# Side-chain replacements in a minibinder against Desulfomicrobium ParE

The surface that the binder covered on ParE, a plasmid stabilization system protein from Desulfomicrobium, comprised an N-terminal strand and the two helices after it. It offered aromatic and aliphatic side chains, a patch of alanines, several charged groups and exposed strand backbone. The 65-residue minibinder met it with two helices and their connecting loop.

Target sequence: MLSIKWTPPARQDILEAAKHALEEDPAKAAKLAATIFKAVEQLALFPGSAPPGRIEGTRQLNLPKLPFVIVYKIGFTELHILRILHNSRHPGHQNVP

Starting binder sequence: DEEEEEFLGPPLKAAEVIYKFIKFLEANSSDDDVSPSQEKRIEKSEAELEAWYEKVMEEEKKAKQ

All structures and binding effects described here were computed, and none was measured. Each variant carried replacements in the binder and was compared with the working design, the best one up to that point.

## 1. Asn28His and Ser30Ile

Asn28, ending the binder's first helix, and Ser30, in the loop, each made a backbone hydrogen bond with target Trp6. Replacing both left the modelled interface about as good as before, and neither replacement was kept. His28 touched target Ile4, and Ile30 reached target Lys5, Trp6, Thr7 and His80. The hydrogen bonds survived, consistent with their needing no particular side chain.

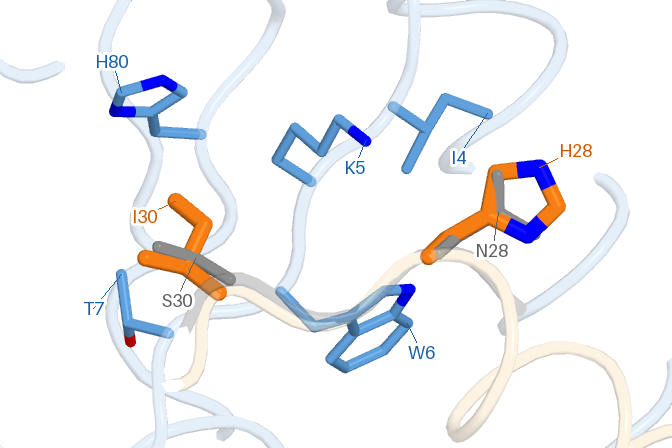
Asn28His and Ser30Ile beside target Ile4, Lys5, Trp6, Thr7 and His80, with old side chains gray, new ones orange and target residues blue. Here and below, any dashes link polar atoms that lie close in one sampled model; the text counts only contacts that most of the models share.

## 2. Ile18Leu

Ile18, in the first helix, rested against target Ala29 and Ala30. Leucine was computed to be neutral and was not adopted. It touched the same alanines, which apparently accepted either branching pattern.

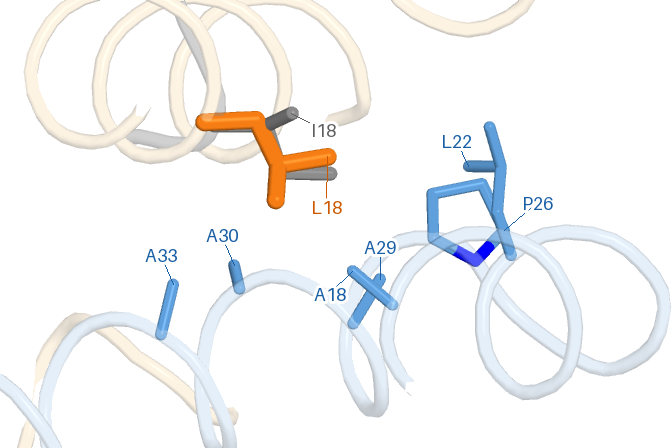
Ile18Leu near target Ala29, Ala30 and Ala33.

## 3. Phe21Asn and Leu49His

Phe21, in the first helix, lay among target Trp6, Ile14, Ala33, Ile36 and Phe37, while Leu49, in the second, met target Ala18 and Lys19. The modelled interface deteriorated sharply, and the pair was discarded. No reliable binding arrangement emerged. Both replacements put polar groups into nonpolar contacts, a plausible cause, but their effects could not be separated.

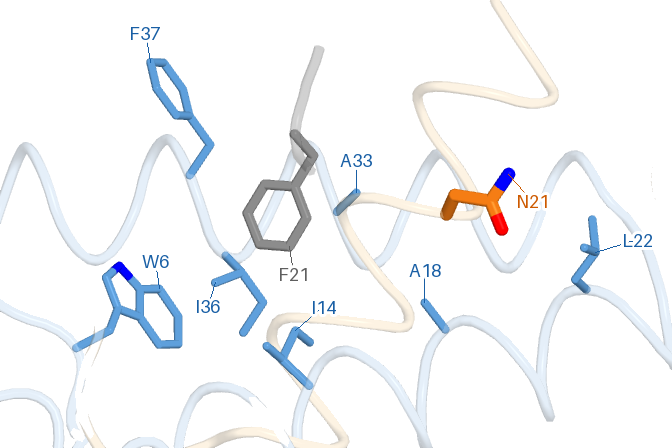
Phe21Asn superimposed on the working design's pose, with target Trp6, Ile14, Ala33, Ile36 and Phe37.

## 4. Arg41Lys

Arg41, in the second helix, leaned on target Gln12. The modelled interaction was essentially unchanged, so arginine stayed. Lysine preserved the charge and the contact. Binder Gln38 also gained a contact with target Pro9 and a hydrogen bond to target Gln12, without evident benefit.

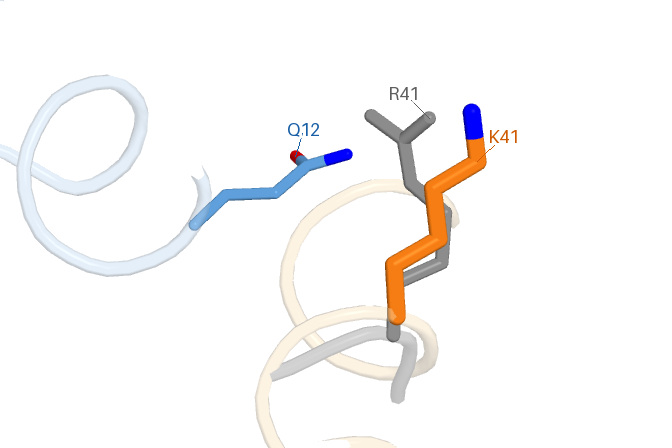
Arg41Lys next to target Gln12.

## 5. Phe24Trp

Phe24, in the first helix, contacted target Ile4, Trp6, Phe37 and Val40. The replacement was computed to be favorable and entered the working design. Trp24 retained the last three partners but not Ile4. Binder Gln38 gained target Pro9, while binder Phe21 lost target Trp6 and binder Ser29 lost its hydrogen bond to target Arg11. The broader indole ring may have covered this aromatic patch better, although the contacts alone did not explain the gain.

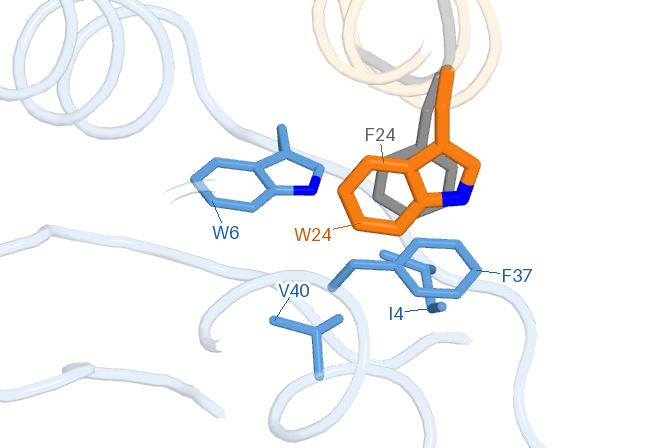
Phe24Trp among target Ile4, Trp6, Phe37 and Val40.

## 6. Val17Leu

Val17, in the first helix, touched target Ala30. Leucine made no appreciable difference to the modelled interface and was not retained. It additionally reached target Ala34, suggesting room for a longer side chain but little reward for one.

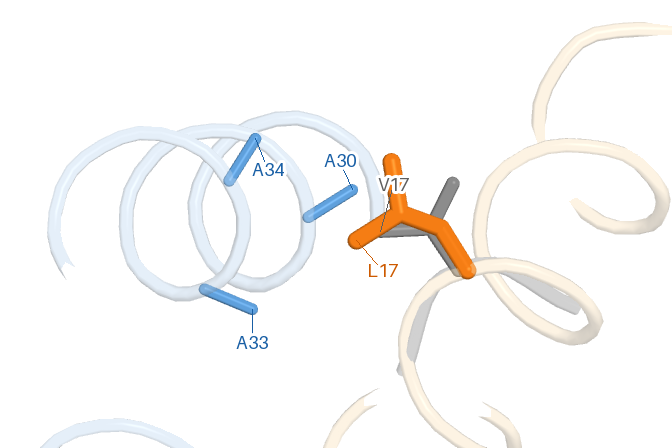
Val17Leu near target Ala30, Ala33 and Ala34.

## 7. Ile18Met and Trp24Val

Ile18 lay against target Ala29 and Ala30, and Trp24 against target Trp6, Phe37 and Val40. The modelled interaction became much weaker, and the variant was dropped. Met18 kept both alanines, whereas Val24 reached only Phe37. Binder Phe21, Leu25 and Ile42 lost target Ile36, Arg11 and Leu15, respectively, although binder Ser29 regained its hydrogen bond. Removing the large ring probably left the patch underfilled, but a contribution from methionine could not be excluded.

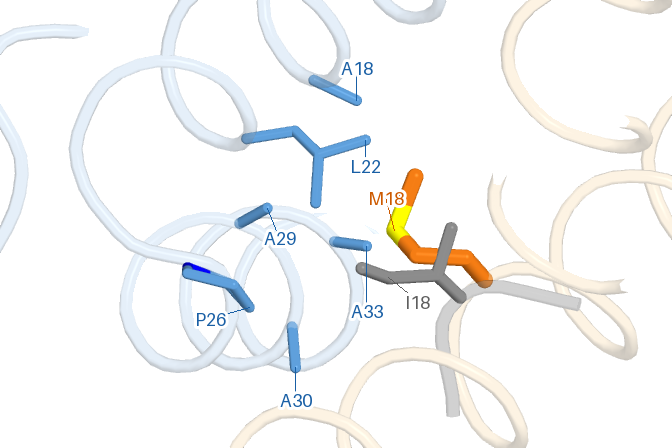
Ile18Met near target Ala29, Ala30 and Ala33.

## 8. Arg41Lys

With Trp24 present, binder Arg41 only grazed target Gln12. Lysine was again computed to be neutral and was set aside. Its contact was equally marginal, and binder Gln38 lost target Pro9. The position seemed indifferent to which basic residue it held.

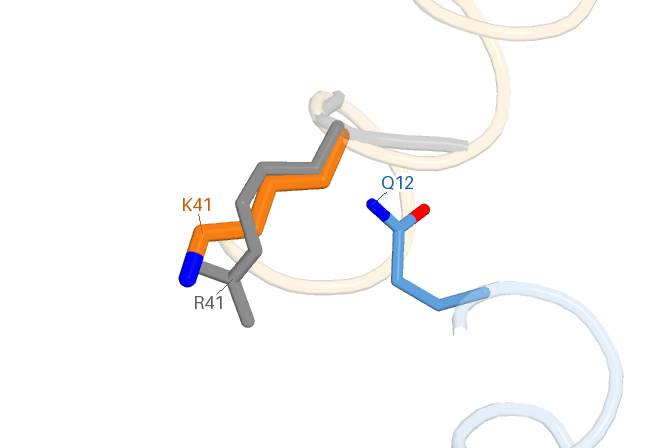
Arg41Lys beside target Gln12.

## 9. Glu3Gln

Glu3, near the binder's N terminus, had no persistent target partner. The modelled interaction stayed about level, and glutamate remained. Glutamine found no partner either, so the charge probably mattered little here.

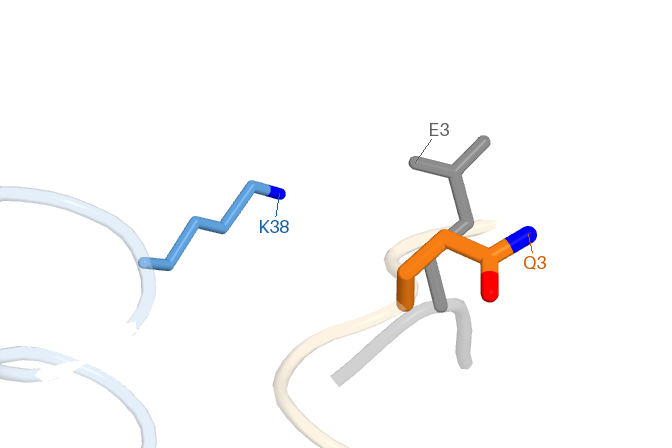
Glu3Gln shown with target Lys38.

## 10. Phe21Leu

In the working design, Phe21 contacted target Ile14, Ala33 and Ile36. This replacement was computed to be unfavorable and was rejected. Leu21 kept Ile14 and Ala33 but fell short of Ile36, and binder Ile18 lost target Ala30. Because leucine is also hydrophobic, the site appeared to need the ring's size or shape as well.

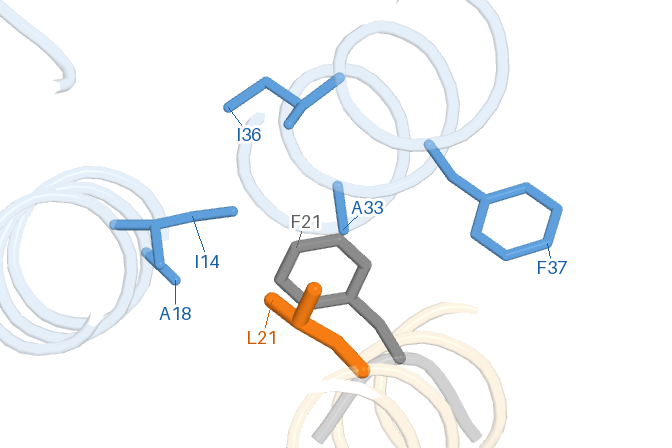
Phe21Leu among target Ile14, Ala33, Ile36 and Phe37.

## 11. Ile18Lys

Ile18 covered the methyl groups of target Ala29 and Ala30. With lysine, the modelled interface deteriorated severely, and isoleucine was retained. The binder could no longer be placed reliably. The likely cost was burying a charge against alanines, which offer no side-chain partner for it.

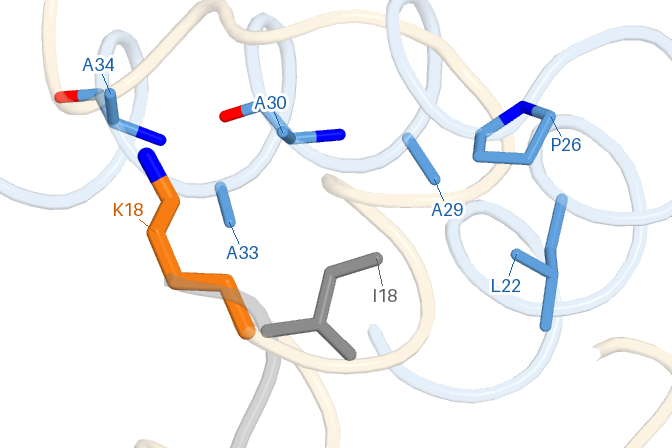
Ile18Lys overlaid on the working design's pose, with target Pro26, Ala29, Ala30 and Ala33.

## 12. Val17Leu and Ser30Ile

Val17 touched target Ala30, and Ser30 was hydrogen-bonded through its backbone to target Trp6. Together the replacements were computed to have little effect, and neither was carried forward. Leu17 touched only Ala30. Ile30 kept the hydrogen bond and met target Lys5, Trp6, Thr7 and His80, contacts that again seemed to add little.

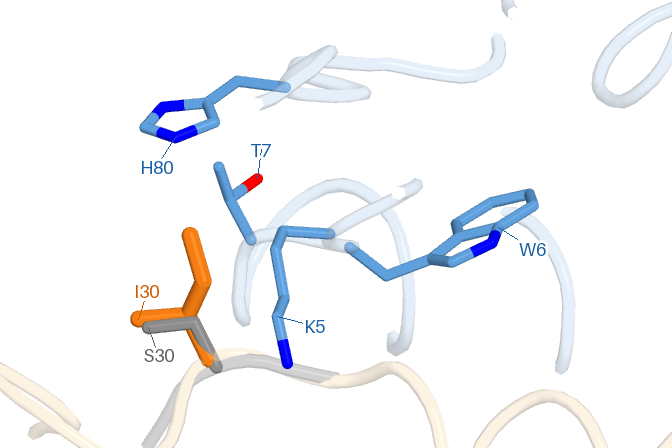
Ser30Ile beside target Lys5, Trp6, Thr7 and His80.

## 13. Pro10Ile and Val34Leu

Pro10, in the first helix, made no lasting target contact, and Val34, in the loop, touched target Pro8. The modelled interface improved, and both replacements joined the working design. Ile10 remained without a partner, and Leu34 stayed on Pro8. Binder Glu5 gained target Ala30 and Lys31, and binder Phe7 gained target Phe37. Meanwhile, binder Gln38 lost target Pro8 and Pro9, and binder Glu48 stopped packing against target Lys19. Removing a proline may have steadied the helix, or leucine may have fitted Pro8 better; neither was tested alone.

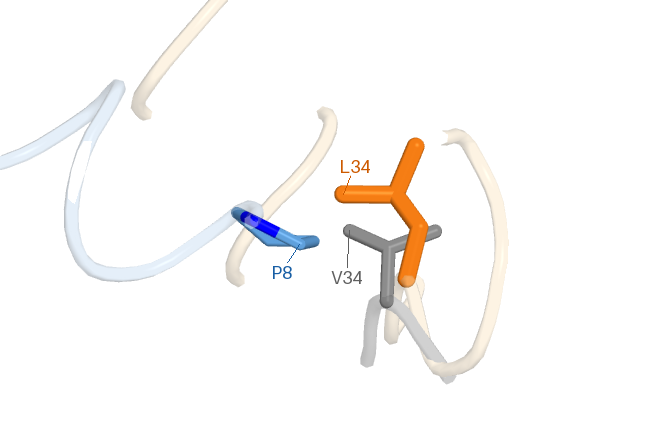
Val34Leu next to target Pro8.

## 14. Pro11Lys

Pro11, also in the first helix, lacked a stable target contact. The modelled interaction got stronger, and lysine was kept. Lys11 reached target Pro26 and binder Leu49 gained target Ala18, while the recent contacts of binder Glu5 and Phe7 disappeared. Lysine's aliphatic stem can rest against a proline ring, and its backbone NH can support a helix as proline cannot. Either feature might have contributed.

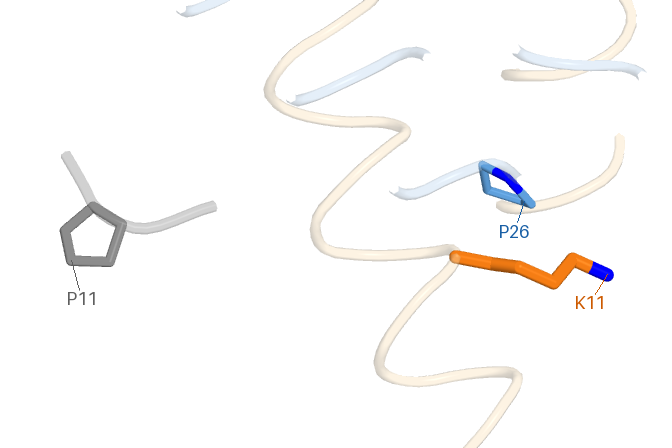
Pro11Lys near target Pro26, with the old binder superimposed on the new pose.

## 15. Ile18Leu

By this stage, binder Ile18 touched only target Ala29. No meaningful change was computed for leucine, and the working design stood. Leu18 held the same contact, again suggesting that the two isomers were interchangeable here.

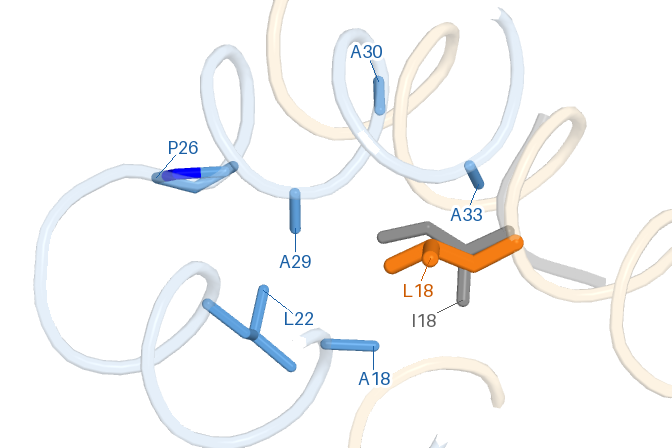
Ile18Leu with target Pro26, Ala29, Ala30 and Ala33.

## 16. Ser30Ile

Ser30 still paired with the backbone of target Trp6. Isoleucine on its own was computed to be neutral and was not taken up. It preserved the hydrogen bond and touched target Lys5, Trp6 and Thr7. As before, covering more of the strand brought no apparent advantage.

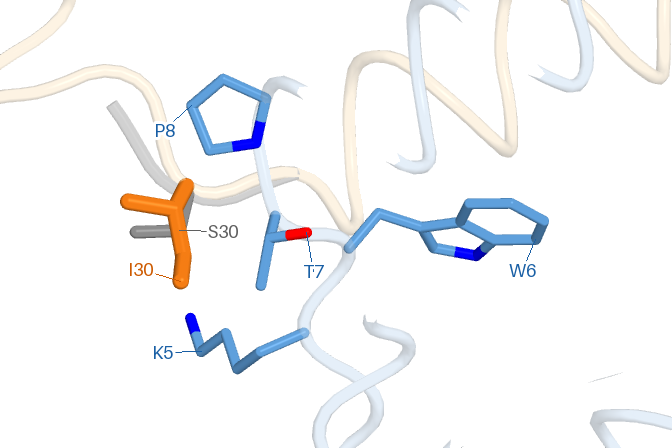
Ser30Ile alongside target Lys5, Trp6, Thr7 and Pro8.

## 17. Ser45Phe

Ser45, in the second helix, sat against target Leu15. Phenylalanine was computed to be strongly unfavorable, so serine remained. The binder adopted a different pose in which Phe45 had no consistent target contact. The ring was probably too bulky for the space beside Leu15, despite their compatible chemistry.

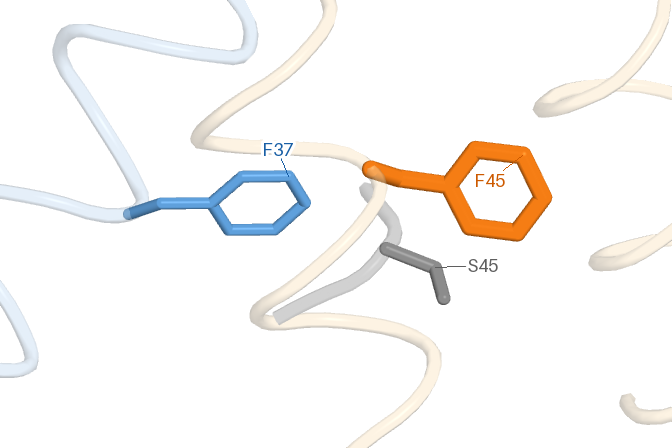
Ser45Phe and target Phe37, with the old binder superimposed on the new pose.

## The final design and the target's preferences

The best design was variant 14, carrying Pro10Ile, Pro11Lys, Phe24Trp and Val34Leu. Its modelled interaction was much stronger than that of the starting binder, and its interface was predicted with confidence.

Final binder sequence: DEEEEEFLGIKLKAAEVIYKFIKWLEANSSDDDLSPSQEKRIEKSEAELEAWYEKVMEEEKKAKQ

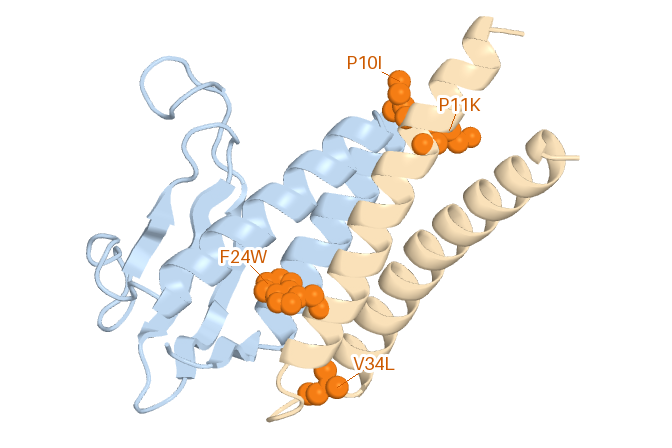
The final complex, with the target pale blue, the binder pale orange and side chains that differ from the start as orange spheres.

The predictions favored a hydrophobic face on the binder's first helix. Position 21 preferred phenylalanine to leucine against target Ile14, Ala33, Ile36 and Phe37, and position 24 preferred tryptophan to phenylalanine against target Trp6, Phe37 and Val40. Position 18 accepted isoleucine or leucine over target Ala29, and position 17 valine or leucine over target Ala30. Lysine was favored over proline at position 11, beside target Pro26, whereas Ile10 and Leu34 were supported only as a pair.

Binder positions 28 and 30 held target Trp6 through backbone hydrogen bonds and tolerated the side chains tried. Binder Leu25 and Ile42 covered target Leu15, Leu49 met target Ala18 and Lys19, and Trp52 met target Leu22 and Pro26. Binder Arg41, Glu46 and Glu48 formed salt bridges with target Glu16, Arg11 and Lys19, respectively, although lysine had served equally well at position 41 in earlier designs. The other residues of this supporting set were never varied alone.

The predictions argued against a charge at binder position 18, a bulky ring in place of the small Ser45, and loss of the aromatic ring at position 21 or, less certainly, at position 24.